Designing a minibinder against a bacterial single-stranded DNA-binding protein

A phenylalanine projects from a short helix of the target, with a tryptophan one turn away and an aromatic-rich strand alongside. This site belongs to a single-stranded DNA-binding protein from Bacillota, and the design facing it is a helical minibinder of 90 residues. All structures and binding effects described here are computed predictions, not experimental measurements.

Target sequence: MLNNCIIMGRLTADPELRHTNSGVACCSFTLAVERDGKPNEQTGQRAADFIDCTAWRNTAEFICKWFSKGRVAVAAGRMQTRTWKDRHDQSRKSTELQVESMYFADSRKDAAADVPLADDDLPGAWTELSGSEPLPFL

Starting binder sequence: SPSEKELDELYDYIAPYVAEALRRKERGDPDADDDPDSNRIVRELSAETLRELLDAARRRDARRVMRILRRFAERFKMFRMFYENMKALQ

Co-folded model of the target and the binder:
Amino acid sequence: MLNNCIIMGRLTADPELRHTNSGVACCSFTLAVERDGKPNEQTGQRAADFIDCTAWRNTAEFICKWFSKGRVAVAAGRMQTRTWKDRHDQSRKSTELQVESMYFADSRKDAAADVPLADDDLPGAWTELSGSEPLPFL
Amino acid sequence: SPSEKELDELYDYIAPYVAEALRRKERGDPDADDDPDSNRIVRELSAETLRELLDAARRRDARRVMRILRRFAERFKMFRMFYENMKALQ
Repeated sequence: MLNNCIIMGRLTADPELRHTNSGVACCSFTLAVERDGKPNEQTGQRAADFIDCTAWRNTAEFICKWFSKGRVAVAAGRMQTRTWKDRHDQSRKSTELQVESMYFADSRKDAAADVPLADDDLPGAWTELSGSEPLPFL
Repeated sequence: SPSEKELDELYDYIAPYVAEALRRKERGDPDADDDPDSNRIVRELSAETLRELLDAARRRDARRVMRILRRFAERFKMFRMFYENMKALQ
């Protein structure tokens, strides 16, 4: 069935190349996608969506070689979900973009631009706490 | 310029990628990679096409490299990524 997602965003950190037990290359990274709207008056930064991305095999190796923190990229791929149990045995769902193609969307000198903070200051709790706190909008 | 350096480094990525594909084809081992797209490149492209692409990449012959990559960009993800990213750097 059709599943195609294309986003443009800035890498929040250098991608990390890893290998599975069977030796398959895998790369994980996060793209910061600025929302429309006015910058926050206190920080001067726009709100952003932080989209978790995964790539595999030769695509993963290419991404880790050519993309680094602060670069702007166009990522095209498929949305993929994964269900897992947290430490309280509750079902959780993670959603990632499985990247099939990755393209430069800047020049190298633009890569020095400030990257919005990653999830370090997420409201609430659902990503860092051992407890079961509700999602921020709930 | 930074773009010229990045383009030169992209040629240095493309050339060994294609050289390995050509080696696999010549030794009869097209499925040695765990990447299905790369294995399809070895199976479906002729040794002559792979040699031409390798020579063009080593010579930094952008016209020939882009011509070959464009012809196959719709069929192979790696060639599409090479093509579009070379366009972005030129």

The binder's first helix lies against target F62, K65 and W66 and reaches R71. Its fifth helix meets target N58, T59 and F62 and the strand from S101 to F104, while a binder loop approaches target R57 and N58. Each round mutates the parent sequence, meaning the best design so far, and is compared with it.

What does M78->L do, given that this methionine in the binder's fifth helix rests against target N58? Predicted affinity is about the same, and the parent sequence stays. Leucine keeps the N58 contact, while binder D34 gains contact with target R57 and binder M81 loses target T59. Either nonpolar side chain seems adequate here.

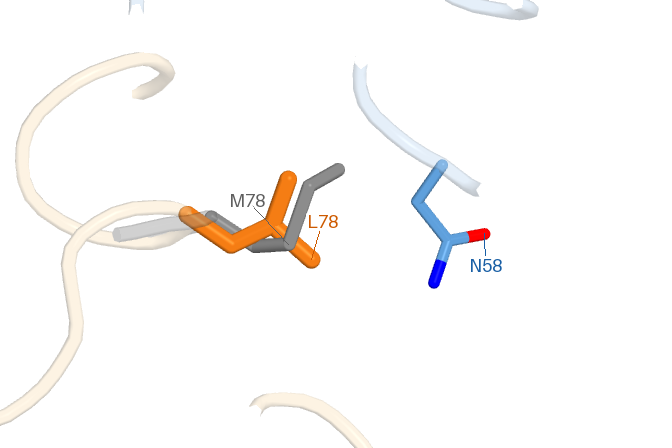
M78->L beside target N58, with the old binder laid onto the new pose, the old side chain gray, the new one orange and the target's residues blue. Dashes in these pictures mark polar contacts in a single prediction; the discussion ignores those that don't recur across predictions.

Binder M81, also in the fifth helix, lies among target T59, F62 and S101, so how does M81->S fare? The mutation is predicted to weaken binding and is dropped. The variant has no reliable placement on the target. A small, polar serine probably cannot supply the nonpolar surface that methionine offers to F62.

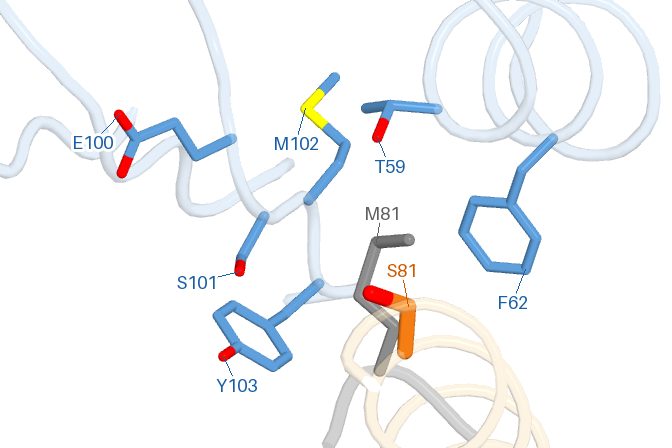
M81->S with target T59, F62 and E100 through Y103.

What follows from E6->R, which reverses the charge of a first-helix glutamate that forms a salt bridge with target R71? Predicted affinity falls, so the parent sequence is kept. How this variant would sit is uncertain, but repulsion between the new arginine and target R71 is a plausible cause.

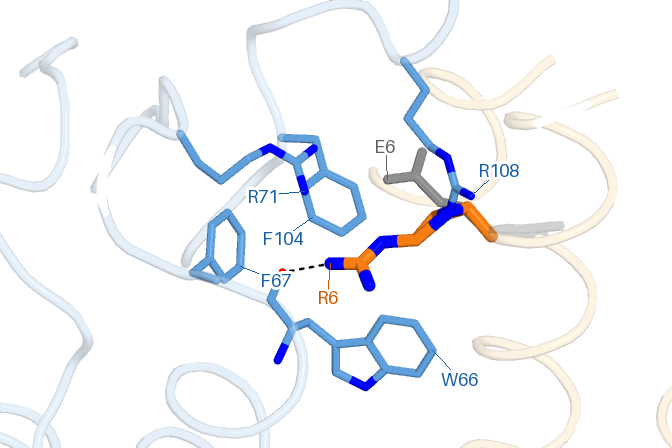
E6->R with target W66, F67, R71, F104 and R108.

Binder Y13 contacts target F62 and K65, and binder S38 hydrogen-bonds to target N58. Binder F82 and E84 touch target F62 and Y103, respectively. What happens with Y13->E/S38->Y/F82->M/E84->R? This variant is expected to be a weaker binder and is set aside. No dependable arrangement of the complex emerges. Removing aromatic rings from around target F62 may contribute, although no single mutation can be blamed.

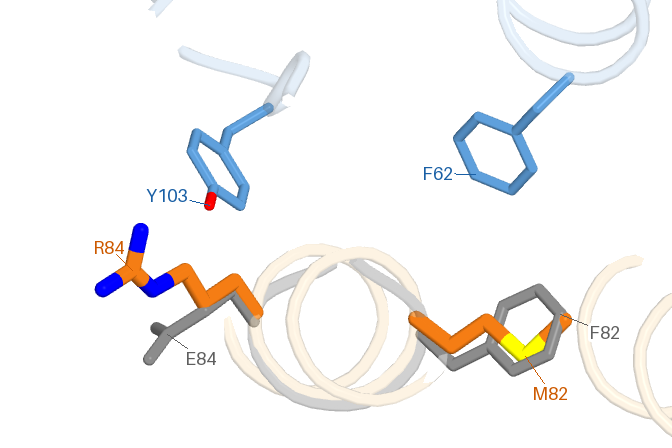
E84->R and F82->M near target F62 and Y103, with the variant laid onto the earlier design's pose.

Binder A88, near the end of the fifth helix, only grazes target F104, so what is the effect of A88->I? Predicted affinity hardly moves, and alanine stays. The larger isoleucine does settle against F104, which suggests that extra contact at this edge of the site adds little.

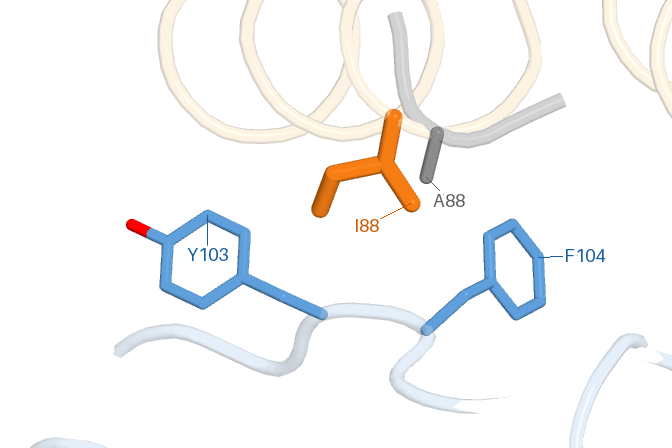
A88->I with target Y103 and F104.

Binder E9 leans on target W66, while binder Y13, F82 and E84 together cover target F62, K65 and Y103. How does E9->K/Y13->W/F82->D/E84->D compare? The combination is predicted to weaken binding and is not carried forward. Its contacts cannot be assigned with confidence. A charged aspartate beside the nonpolar ring of target F62 could be costly, but its effect is not separated from the others.

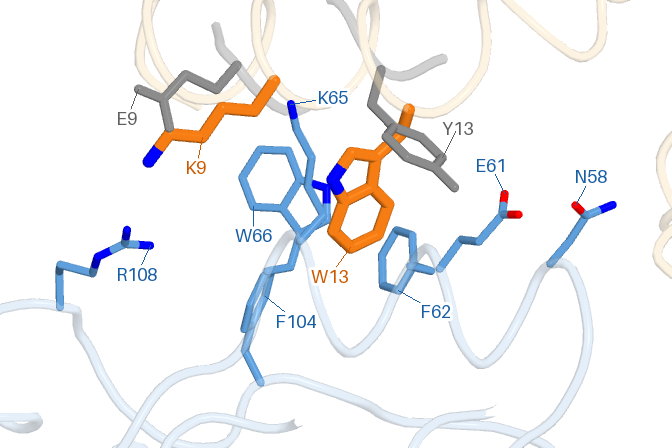
Y13->W and E9->K near target residues including F62, K65 and W66, with the variant laid onto the earlier design's pose.

What about D33->W, at a binder loop position that makes only glancing contact with target N58? Predicted affinity is essentially unchanged, and so the parent sequence stands. Tryptophan engages N58 no more than aspartate does, apparently because this position offers little for a large ring to reach.

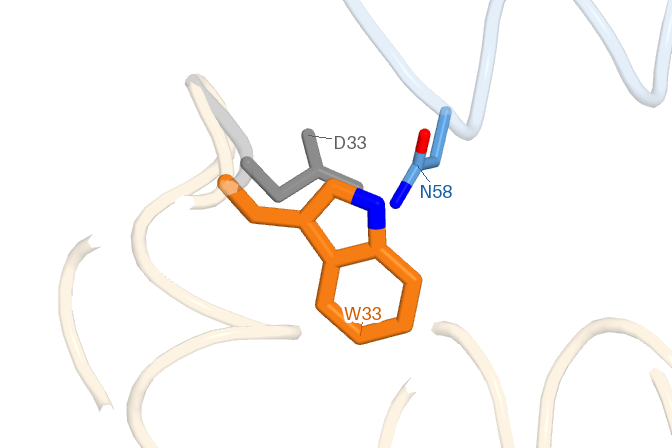
D33->W beside target N58.

Binder E6 pairs with target R71, and binder S38 hydrogen-bonds to target N58. Binder E84 and L89 rest on target Y103 and F104, respectively. What does E6->K/S38->A/E84->W/L89->F bring? Predicted affinity falls, and the mutations are discarded. The binding geometry is unresolved. Lysine at position 6 may repel target R71, as inferred for arginine, though the other mutations could also matter.

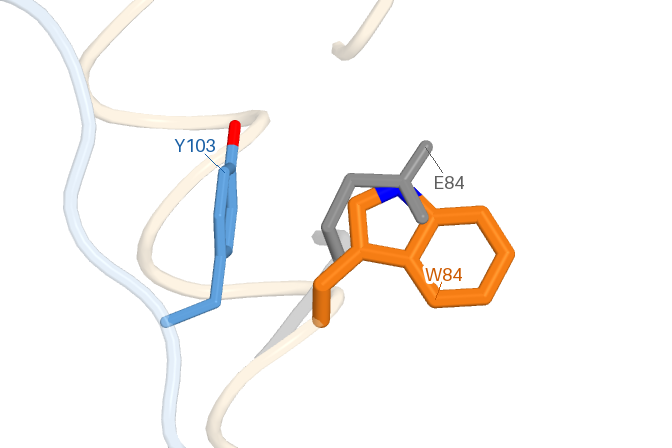
E84->W beside target Y103.

How does the design respond to R80->P, where the fifth-helix arginine just brushes target S101 and Y103? The proline variant is expected to be a weaker binder, so arginine remains. The variant cannot be placed reliably. Proline lacks the backbone amide hydrogen used in helical hydrogen bonds, so it probably distorts the helix that presents binder M81, F82 and N85.

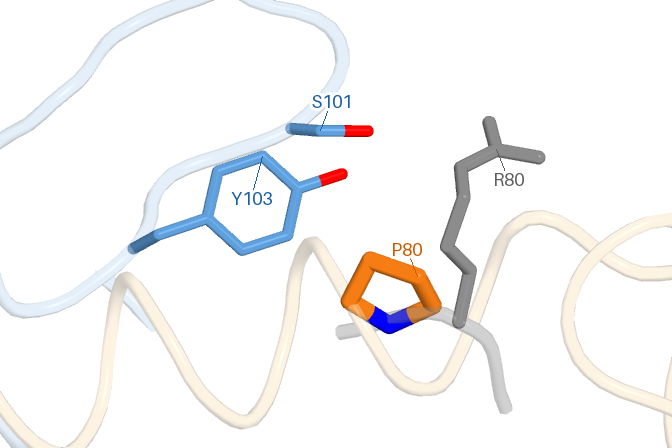
R80->P near target S101 and Y103, with the variant laid onto the earlier design's pose.

What happens when Y13->M alone replaces the first-helix tyrosine lying against target F62 and K65? It is predicted to weaken binding, and tyrosine is retained. There is no trustworthy picture of the new contacts. A flexible methionine may be a poor substitute for the flat ring and hydroxyl group of tyrosine.

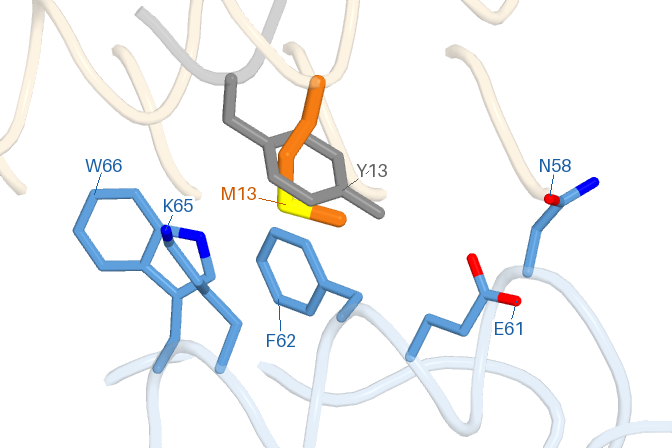
Y13->M with target N58, E61, F62, K65 and W66.

Binder E9 and Y13 face target F62, K65 and W66, and binder Y17 skims target N58. In the loop, binder D35 touches target R57 and hydrogen-bonds to the side chain and backbone of N58. Where does E9->P/Y13->R/Y17->D/D35->Y lead? Predicted affinity falls, leaving the parent sequence in place. No clear binding mode is found. A proline within a helix, loss of the Y13 ring and loss of the aspartate's hydrogen bonds are all possible causes that this round cannot distinguish.

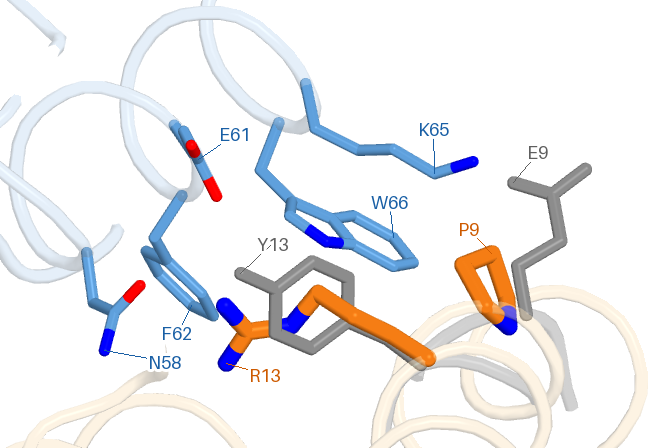
Y13->R and E9->P near target residues including F62, K65 and W66, with the variant laid onto the earlier design's pose.

What comes of Y17->F, which removes the hydroxyl from a first-helix residue at the fringe of target N58? Predicted affinity rises, and this variant becomes the parent sequence. Phenylalanine also scarcely meets N58, and binder S38 loses its hydrogen bond to that residue. The contacts do not explain the gain.

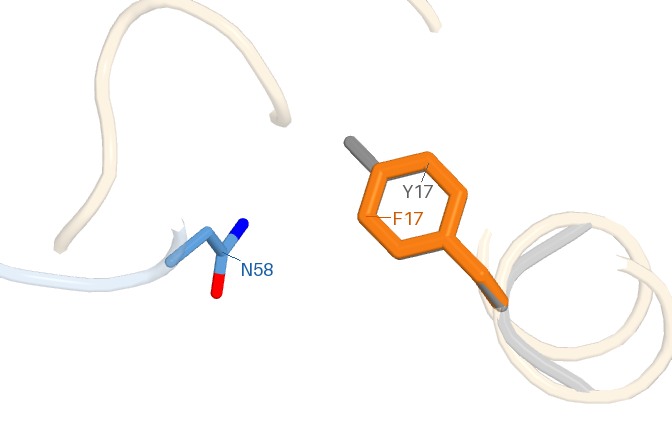
Y17->F beside target N58, with the old binder laid onto the new pose.

Binder L10 sits in the first helix against target F62 and W66, so what does L10->M do? The variant is expected to be a much stronger binder and takes over as the parent sequence, keeping F17. Methionine touches the same rings. Its longer, unbranched chain and polarizable sulfur may fit their faces better than branched leucine does.

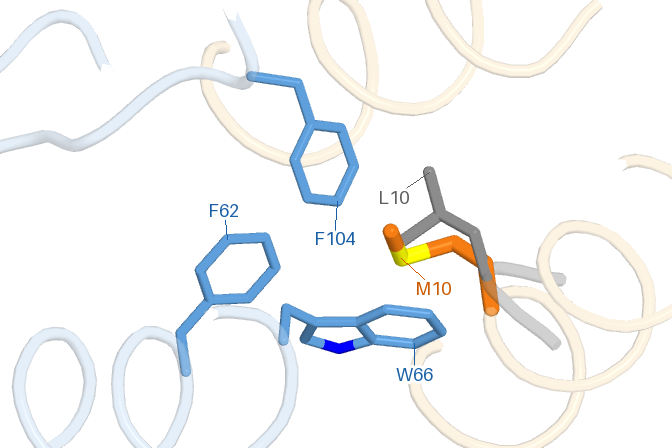
L10->M with target F62, W66 and F104.

Binder M81 now contacts target T59, F62, S101 and Y103. How does M81->Q, a polar replacement of similar length, fare? Predicted affinity falls sharply, and methionine stays. Glutamine keeps F62 and S101 and hydrogen-bonds to the backbone of target M102, but loses T59 and Y103. Binder K77 also exchanges a hydrogen bond to target T59 for a salt bridge with target E100. Together with the serine result, this suggests that position 81 needs nonpolar bulk, and that the new hydrogen bond does not repay the cost of taking an amide out of water.

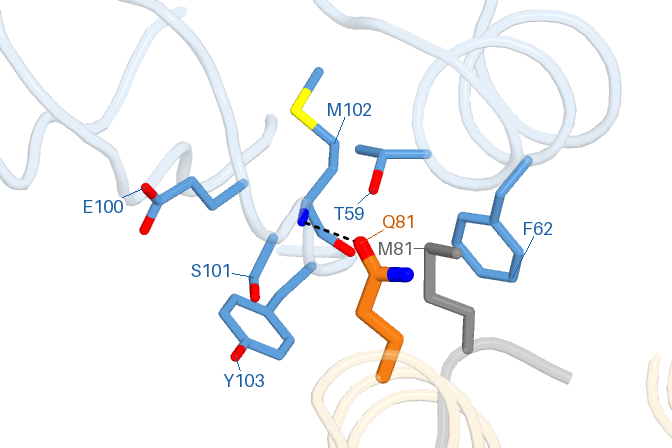
M81->Q with target T59, F62 and E100 through Y103.

What if E6->M puts an uncharged side chain in place of the binder glutamate paired with target R71? Predicted affinity stays about level, and the mutation is not adopted in this round. Methionine gives up the salt bridge and lies against target W66 and F104, while binder A88 loses contact with F104. The gains and losses seem to cancel. The salt bridge thus looks replaceable, which supports repulsion as the trouble with arginine here.

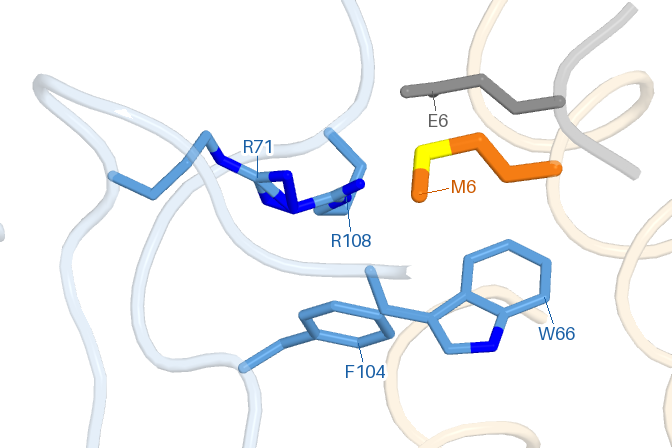
E6->M with target W66, R71, F104 and R108.

Does P2->A matter, at the start of the binder's first helix where proline has no persistent target contact? It is predicted to leave binding much as it is, and the parent sequence is unchanged. Alanine likewise makes no lasting contact, probably because the position lies outside the interface.

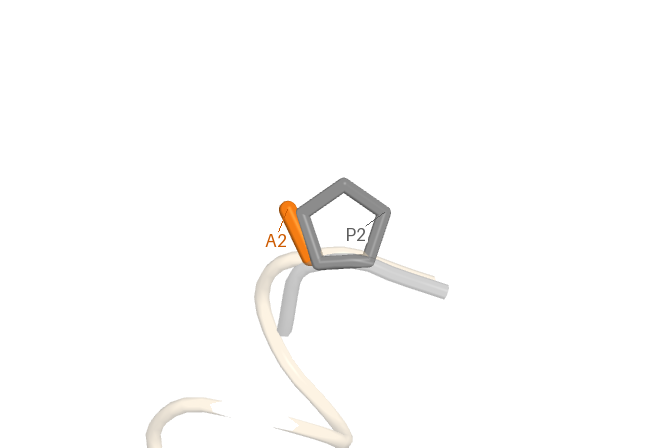
P2->A, with the old binder laid onto the new pose and no target residue close enough to be drawn.

Binder E6 pairs with target R71, whereas binder A19 has no regular target partner. Binder D34 touches target R57 and shares a backbone hydrogen bond with it, and binder K77 hydrogen-bonds to target T59 and contacts E100. What is the result of E6->M/A19->G/D34->F/K77->I? The set is predicted to strengthen binding and enters the parent sequence. Binder M6 meets target W66 and F104, and G19 still lacks a partner. Binder F34 reaches target G23 and V24 while keeping the backbone hydrogen bond, and binder I77 retains only the E100 contact. Elsewhere, binder R80 gains a salt bridge with target E100, and binder M81 loses target Y103. Broader nonpolar contact may help. Since E6->M alone makes little difference, the gain probably involves the other mutations, but none can be credited individually.

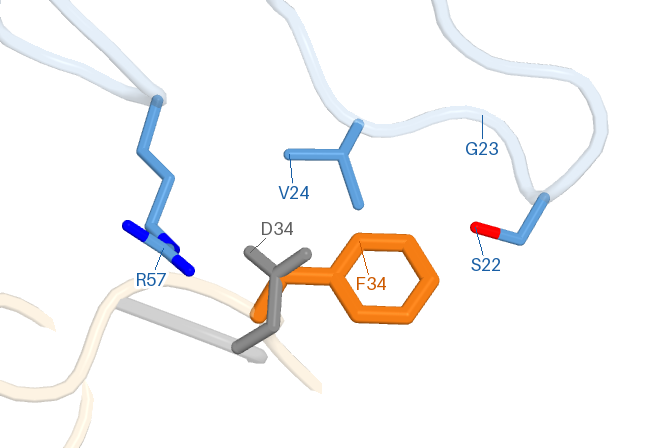
D34->F with target S22, G23, V24 and R57.

The best design overall carries E6->M/L10->M/Y17->F/A19->G/D34->F/K77->I. It is expected to be a much stronger binder than the starting design, and its interface is modelled with confidence.

Final binder sequence: SPSEKMLDEMYDYIAPFVGEALRRKERGDPDADFDPDSNRIVRELSAETLRELLDAARRRDARRVMRILRRFAERFIMFRMFYENMKALQ

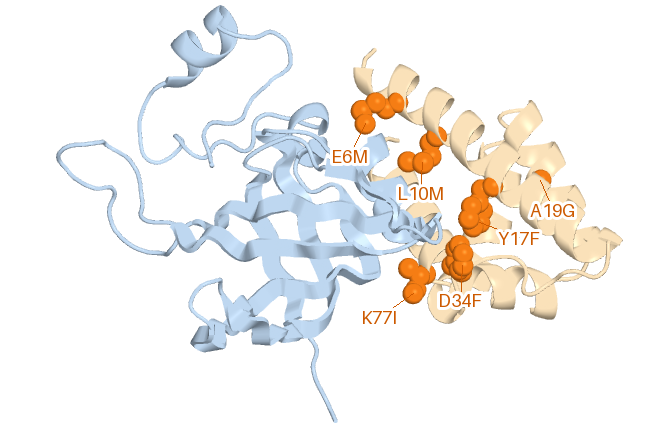
The whole final complex, with the target pale blue, the binder pale orange and the side chains that differ from the start shown as orange spheres.

The predictions favor a binder that covers target F62, W66 and F104 with nonpolar and aromatic side chains. The clearest preferences are methionine over leucine at binder position 10, methionine over polar residues at 81, and tyrosine over methionine at 13, where the final design also hydrogen-bonds to the backbone of target F62. Phenylalanine is preferred to tyrosine at 17, for reasons the contacts leave open. Binder M6, M78, F82, A88 and L89 complete the nonpolar cover, and F34 extends it to target G23 and V24.

Polar contacts surround this patch in the final model. Binder D35 hydrogen-bonds to target N58, binder N85 to the backbone of target M102 and F104, and binder R80 pairs with target E100, although the separate worth of these bonds is untested. Extra bulk at binder positions 33 and 88 brings no clear predicted benefit. The predictions argue for avoiding a polar side chain at 81, a positive charge at 6, the loss of tyrosine at 13 and a proline at 80 in the fifth helix.